The target is a DUF6883 domain-containing protein from Sphingomonas, and the sequence shown may be just one domain of it.

Target sequence: MARLSGGRLISEAKVTDYLLNPAHAVGRSKAAFFERFGFSVDRPVELLEALLAHPEANAVVDVAESAYGIKSVVQCRLDTPDGRNPCVRSVWFLETGSRLQRLVTAYPFQGG

The binder is a 112-residue nanobody, numbered sequentially along its chain rather than by an antibody scheme.

Starting binder: EVQLVESGGGLVQAGGSLRLSCVASGISLGFTEPAWYRQPPGNERDWVATIFEDDTNYADSVKGRFTVSRDNAKNTLYLQMNSLEPEDTATYYCWDNLYSIWGQGTLVTVSS

The site on the target spans helical residues, including Lys14, Tyr18 and Lys30, a loop running from His24 to Val26, and strands carrying Ala64 to Ser66, Lys71, Phe93, Glu95, Arg102, Val104, Thr105 and Tyr107. All structures and binding effects here are computed, not measured. Every replacement is in the binder, and each variant is made from the running best and compared with it.

## Variant 1: Phe31Ile/Tyr99Val

The predicted outcome of Phe31Ile/Tyr99Val for engagement of the target is a large loss. In the starting binder, Phe31 of CDR1 lies against target Ala64, Glu65, Ser66, Lys71 and Phe93, while Tyr99 of CDR3 hydrogen-bonds to target Glu95 and rests on Arg102. Short, branched side chains probably cannot cover as much, but the variant yields no reliable complex to inspect.

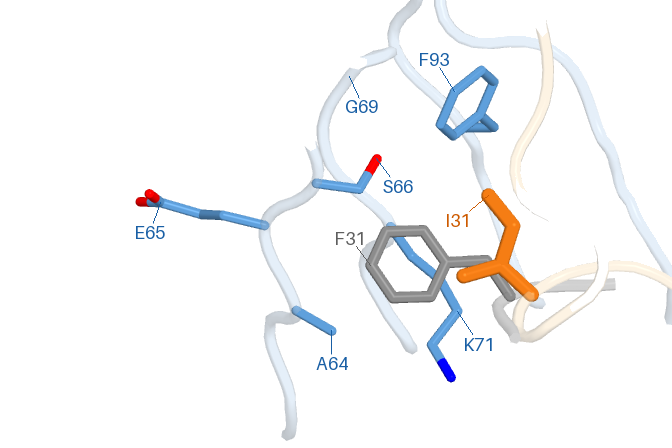
Phe31Ile beside target Ala64, Ser66, Lys71 and Phe93, with the old side chain gray, the new one orange and target residues blue. Here and below, any dashes link polar atoms that lie close in one sampled model; the discussion ignores those that don't recur across predictions.

## Variant 2: Leu98Asp

Within the binder, Leu98Asp sharply decreases predicted affinity. Leu98, in CDR3, packs against target Phe93, Arg102 and Val104. Aspartate forms salt bridges with Lys14 and Arg102 but gives up Phe93, and binder Thr32 and Asn97 lose contacts with target Val104. Charge pairing apparently cannot replace nonpolar packing here.

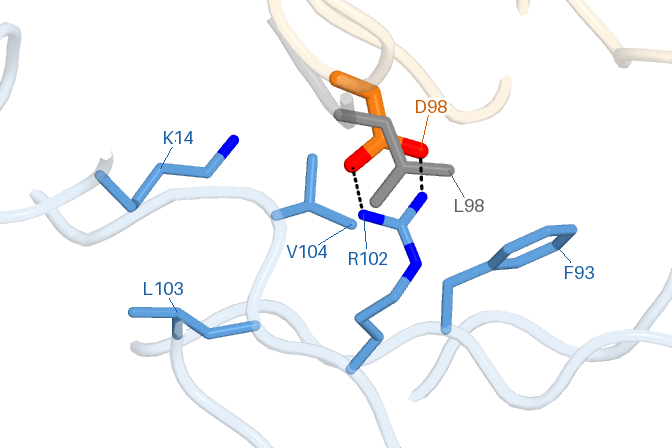
Leu98Asp with target Lys14, Phe93, Arg102 and Val104.

## Variant 3: Leu98Tyr

In the Leu98Tyr variant, predicted recognition of the target is better, and it becomes the running best. Tyrosine keeps all of leucine's partners, adds packing and a hydrogen bond with target Glu95, and bonds through its backbone to Lys14. A ring with a polar tip seems to suit this greasy patch edged with charges, although binder Asn97 loses its hydrogen bond to target Tyr18.

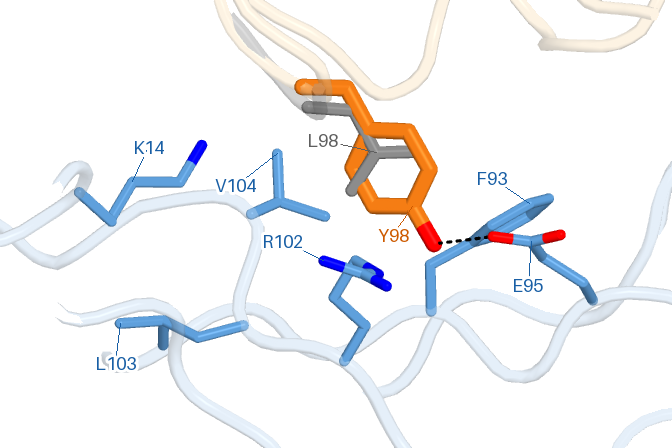
Leu98Tyr with target Lys14, Phe93, Glu95, Arg102 and Val104.

## Variant 4: Phe52Leu

The short version for Phe52Leu: likely worse binding. Phe52, in CDR2, covers target Thr105 and Tyr107, whereas leucine reaches only Tyr107. Next door, binder Glu53 trades its hydrogen bond to Tyr107 for a salt bridge with target Lys71, which seems not to make up the difference. Phe52 stays.

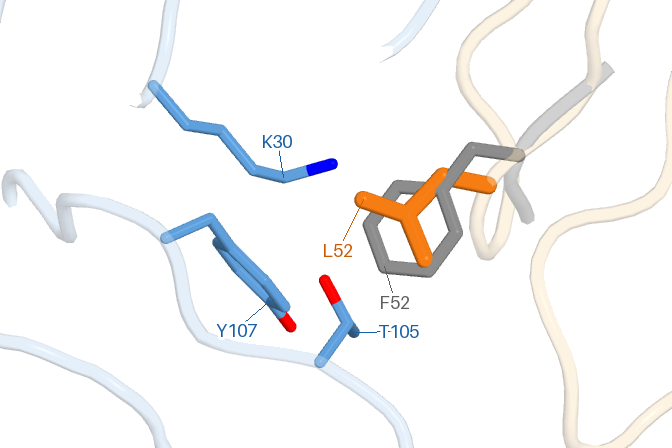
Phe52Leu with target Lys30, Thr105 and Tyr107.

## Variant 5: Thr32Ser/Glu53Tyr

After Thr32Ser/Glu53Tyr, the binder is predicted to bind much more loosely. Serine, a methyl group short of threonine, only grazes target Val104, and Tyr53 leans on target Lys71 in place of glutamate's hydrogen bond to Tyr107. Either change could be responsible, and the pair is dropped.

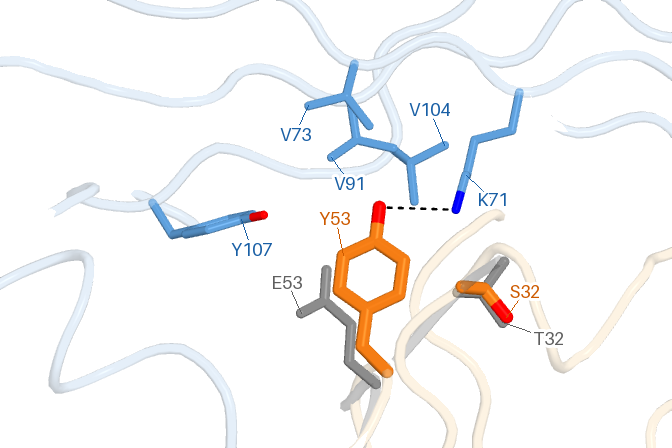
Thr32Ser/Glu53Tyr with target Lys71, Val91, Val104 and Tyr107.

## Variant 6: Phe31Leu/Glu33Ala

The calculations estimate that Phe31Leu/Glu33Ala greatly diminishes binding, leaving no dependable complex. Glu33, in CDR1, hydrogen-bonds to target Tyr18 and Thr105 and pairs with Lys30, none of which alanine's side chain can do. The broad ring at binder position 31 goes at the same time, so the two effects cannot be separated.

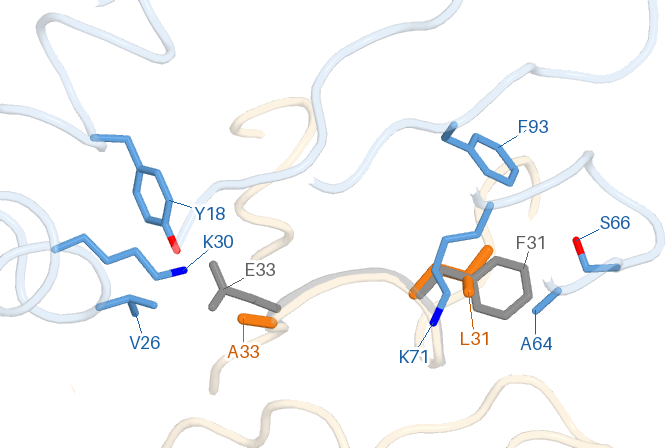
Phe31Leu/Glu33Ala laid onto the earlier design's pose, with target Tyr18, Lys30, Lys71 and Phe93.

## Variant 7: Phe52Leu/Asp55Ser

The computed outcome of Phe52Leu/Asp55Ser is an improvement, and this is the new running best. Leu52 leaves target Thr105 and Tyr107 and merely brushes Tyr18, Val26, Ser29 and Lys30. Binder Glu53 loses its hydrogen bond to Tyr107 but packs against that ring and Val91, and pairs with Lys71.

Since Phe52Leu alone is unfavorable, Asp55Ser makes the difference in this setting. Neither aspartate nor serine at that CDR2 position holds a steady target contact, so the effect may come through the loop's shape or charge.

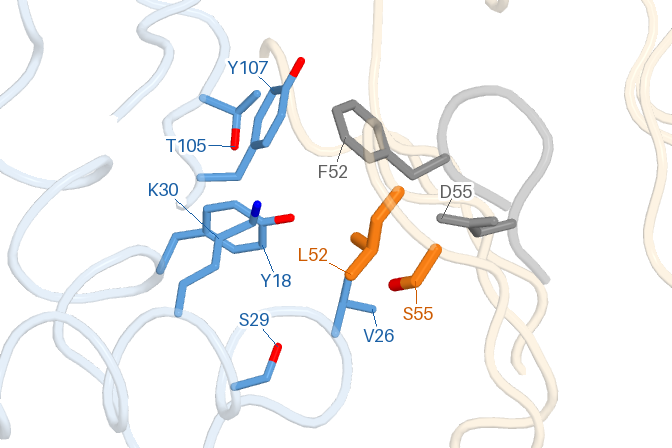
Phe52Leu/Asp55Ser with target Tyr18, Val26, Lys30, Thr105 and Tyr107.

## Variant 8: Ile27Leu/Phe31Leu

Within the binder's CDR1, Ile27Leu/Phe31Leu lowers predicted affinity. Position 27 hardly meets target Tyr68 with either side chain. Leu31 keeps target Lys71 and Phe93 but loses the stretch from Ala64 to Ser66, making the missing ring the likelier cause, though it is not tested alone.

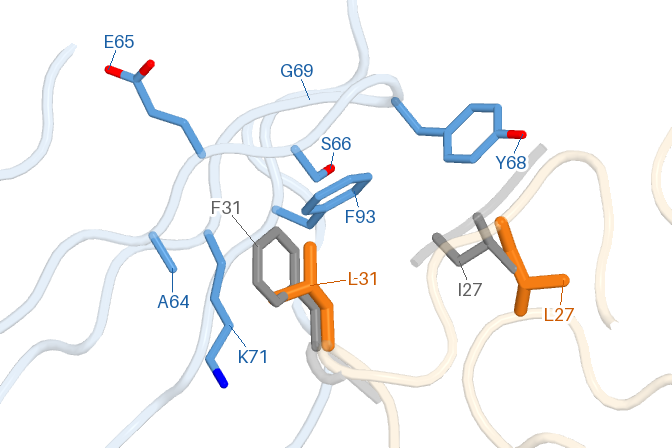
Ile27Leu/Phe31Leu with target Ala64, Glu65, Ser66, Tyr68, Lys71 and Phe93.

## Variant 9: Asp54Trp/Tyr98Asp

In the Asp54Trp/Tyr98Asp variant, modelled recognition is far poorer. Trp54, in CDR2, sits against target Tyr107 as aspartate did. Asp98 makes a salt bridge with target Arg102 but abandons Phe93, Glu95 and Val104, and binder Glu53 lets go of target Lys71 and Val91. This echoes Leu98Asp, although the tryptophan may contribute.

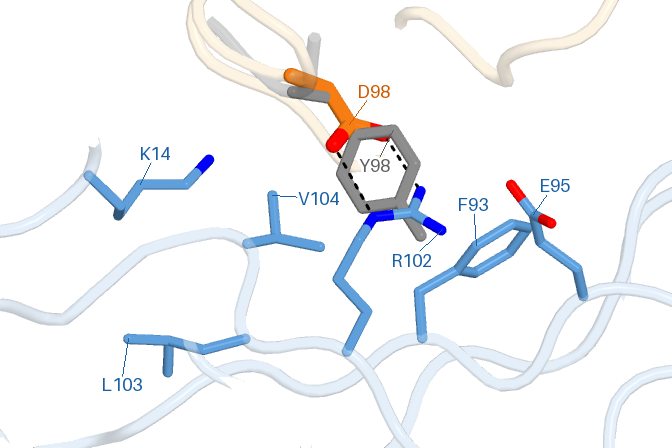
Tyr98Asp with target Phe93, Glu95, Arg102 and Val104.

## Variant 10: Trp95Ile/Asn97Val

For Trp95Ile/Asn97Val, the short version is likely much worse binding, with no trustworthy complex. In the running best's CDR3, Trp95 packs against target Tyr18, His24 and Val26, while Asn97 touches Tyr18 and hydrogen-bonds to Lys14 and the backbone of Val104. The replacements remove both a large ring and a side-chain amide, and either might be needed.

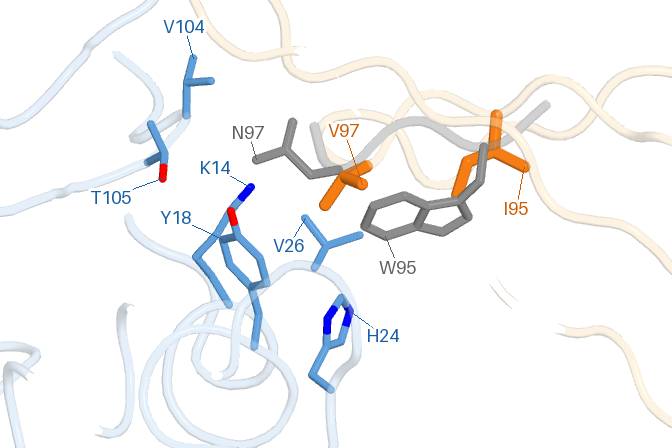
Trp95Ile/Asn97Val with target Lys14, Tyr18, His24, Val26 and Val104.

## Variant 11: Glu33Trp

After Glu33Trp, the binder is expected to bind far more weakly, and no convincing complex emerges. This single replacement shows that position 33 matters in its own right. A bulky, neutral indole cannot reproduce the carboxylate's links to target Tyr18, Lys30 and Thr105, and may also crowd them.

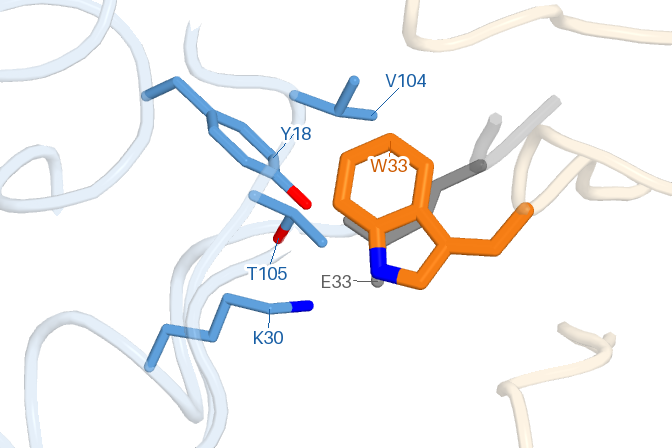
Glu33Trp with target Tyr18, Lys30, Val104 and Thr105.

## Variant 12: Glu33Ala/Tyr98Leu

The model estimates that Glu33Ala/Tyr98Leu severely diminishes binding, again without a reliable complex. Returning to Leu98 gives up the group that bonds to target Glu95, but the starting binder docks with leucine there. That points, by inference, to the loss of Glu33's polar network as the heavier cost.

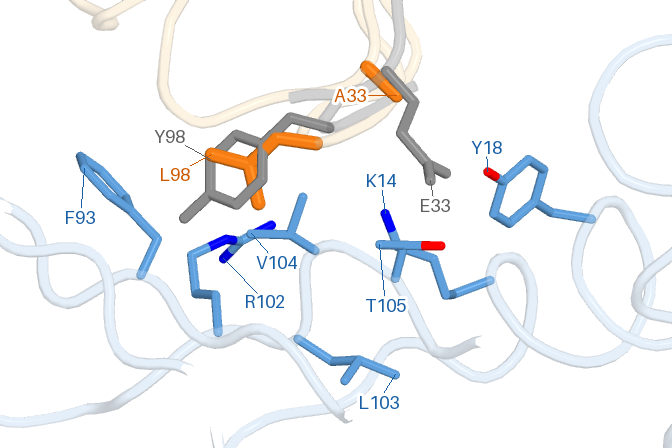
Glu33Ala/Tyr98Leu with target Tyr18, Phe93, Arg102, Val104 and Thr105.

## Variant 13: Ala35Val

The outcome of Ala35Val is a large predicted loss, and the binder finds no well-defined placement. Ala35, at the end of CDR1, makes only glancing contact with target Val26, which does little to explain the result. A branched side chain may crowd the target loop or disturb the binder's own packing.

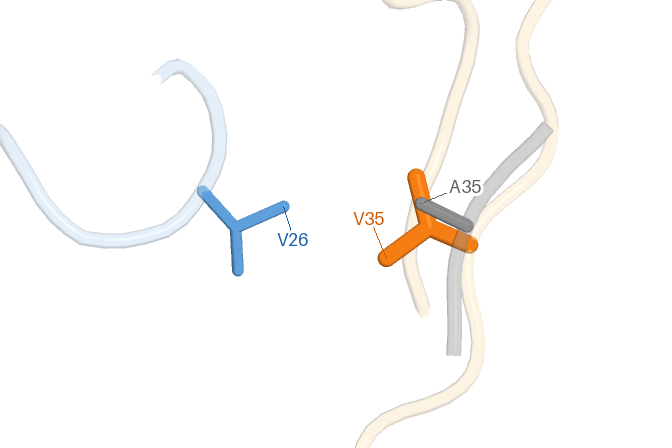
Ala35Val beside target Val26.

## Variant 14: Glu33Gln/Glu53Thr

Glu33Gln/Glu53Thr steeply decreases the binder's computed affinity, and no credible complex forms. Glutamine keeps the size of Glu33 but not the charge that pairs with target Lys30. Threonine likewise removes the salt bridge to target Lys71 and has less reach toward Val91 and Tyr107. Charge at position 33 may well matter, but this pair does not isolate it.

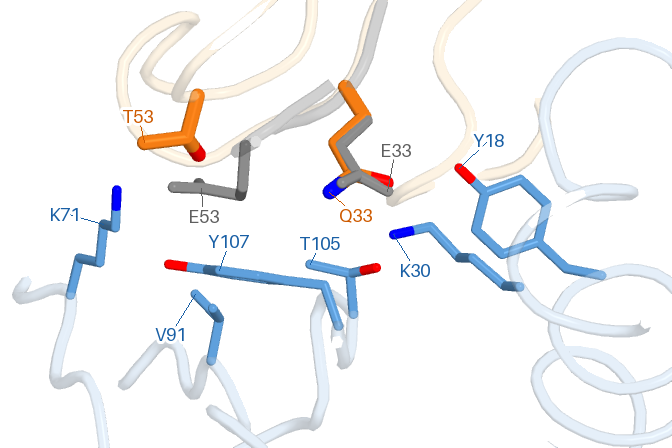
Glu33Gln/Glu53Thr laid onto the earlier design's pose, with target Tyr18, Lys30, Lys71 and Tyr107.

## Variant 15: Thr32Ser/Glu53Tyr

In this Thr32Ser/Glu53Tyr variant, predicted recognition is better, and it takes over as the running best. Binder position 32 only grazes target Val104, before and after. Tyr53 gives up glutamate's salt bridge but spreads across target Lys71, Val91, Thr105 and Tyr107.

The same pair fares badly in variant 5, where Tyr53 reaches only Lys71, but the binder now carries Leu52 and Ser55. Plausibly, removing Phe52 from Thr105 and Tyr107 frees that surface for the neighboring ring.

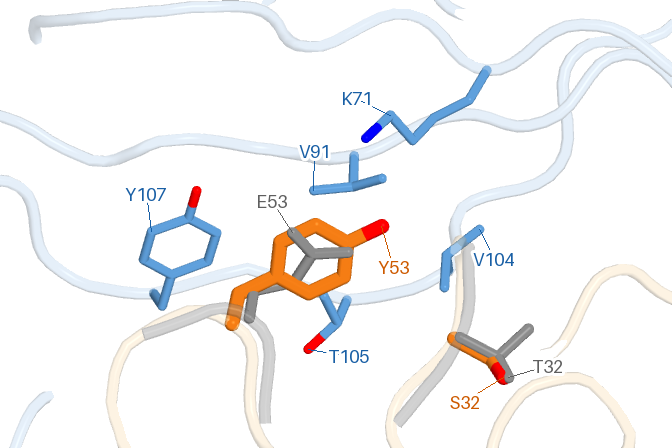
Thr32Ser/Glu53Tyr with target Lys71, Val91, Val104, Thr105 and Tyr107.

## Variant 16: Tyr53Asn/Tyr99Lys

The short version for Tyr53Asn/Tyr99Lys: likely little change in binding, so the running best stands. Asn53 retains just a faint touch on target Tyr107. Lys99 forms a salt bridge with target Glu95 and still lies against Arg102, despite their like charges. Binder Ser25 picks up target Tyr68, while binder Ser28 and Asp54 lose contacts. Gains and losses may cancel.

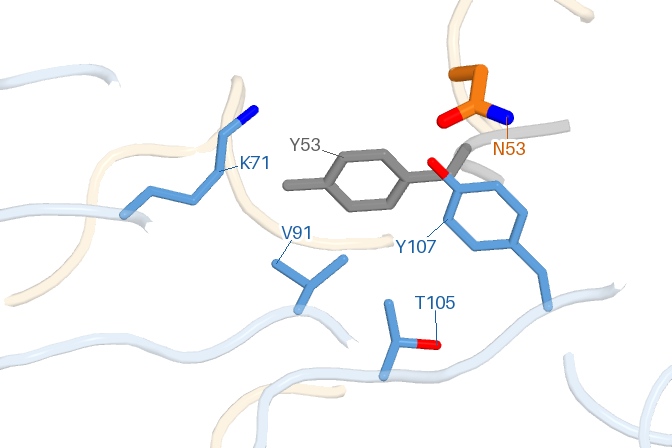
Tyr53Asn with target Lys71, Val91, Thr105 and Tyr107.

## Variant 17: Ala35Gly/Tyr98Glu

After Ala35Gly/Tyr98Glu, the binder likely binds far more loosely, with no dependable complex. Glycine removes the methyl group near target Val26 and may loosen the binder's backbone. Glutamate takes away the ring on target Phe93 and Val104 and could repel Glu95. That fits the aspartate results at position 98, without clearing the glycine.

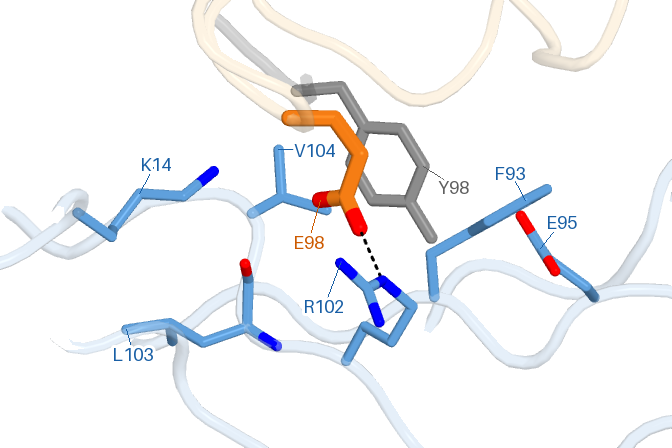
Tyr98Glu with target Phe93, Glu95, Arg102 and Val104.

## Variant 18: Ala35Thr/Leu52Tyr

The calculations estimate that Ala35Thr/Leu52Tyr diminishes binding, so it is not kept. Both residues gain contact: Thr35 packs against target Val26, and Tyr52 hydrogen-bonds to the Val26 backbone and rests on Val26 and Lys30. Elsewhere, binder Asn97 regains its bond to target Tyr18, but the Ser28 bond to target Ser66, the Asn97 bond to Val104 and the Tyr99 packing on Arg102 disappear. Added bulk near Val26 may shift the whole binder.

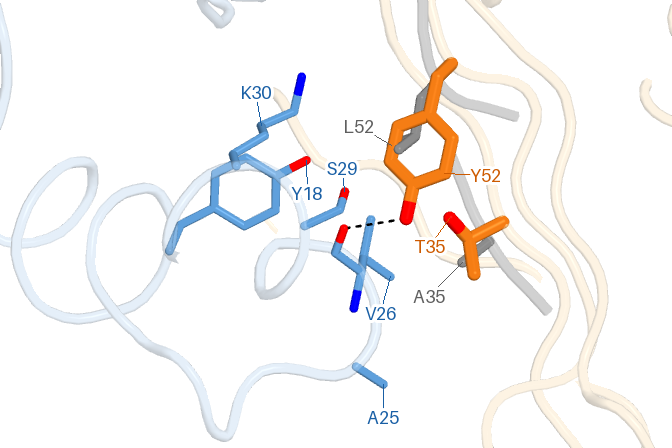
Ala35Thr/Leu52Tyr with target Tyr18, Ala25, Val26, Ser29 and Lys30.

## What the target wants

The best design overall is variant 15, carrying Thr32Ser/Phe52Leu/Glu53Tyr/Asp55Ser/Leu98Tyr. Its interface is modelled with confidence, and its predicted binding is far better than the starting binder's.

Final binder: EVQLVESGGGLVQAGGSLRLSCVASGISLGFSEPAWYRQPPGNERDWVATILYDSTNYADSVKGRFTVSRDNAKNTLYLQMNSLEPEDTATYYCWDNYYSIWGQGTLVTVSS

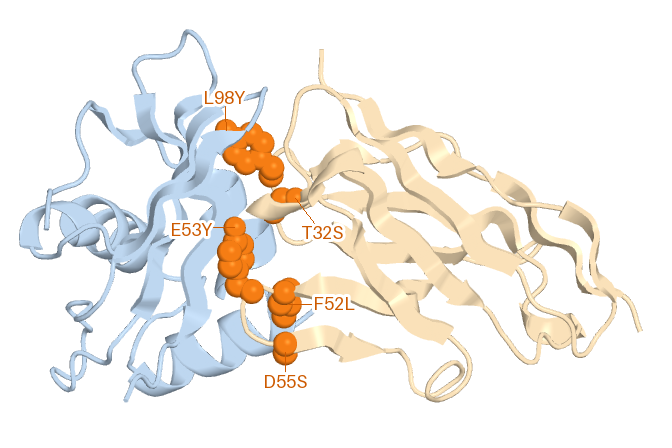
The final complex, with the target pale blue, the binder pale orange and side chains that differ from the start as orange spheres.

The predictions favor aromatic side chains around a polar anchor. That anchor is binder Glu33, linking target Tyr18, Lys30 and Thr105, and every variant that replaces it fares far worse. Binder Tyr98 covers target Phe93 and Val104 while bonding to Glu95, and Phe31 spans the target from Ala64 to Phe93 across the strands. Binder Trp95 and Asn97, only ever replaced together, seem worth keeping against target Tyr18, as do framework Tyr37 and Trp47 against the target's Val26 and Ala25.

CDR2 is more adaptable, but its positions depend on one another. Tyr53 with Ser32 is favored once Leu52 and Ser55 are present, and asparagine there is tolerated alongside Lys99. At binder position 99, the accepted side chains both reach target Glu95.

The predictions argue against acids at binder position 98, smaller aliphatic residues at 31 and departures from alanine at 35. Extra salt bridges or closer local contacts do not seem to pay when they cost packing and hydrogen bonds across the rest of the site.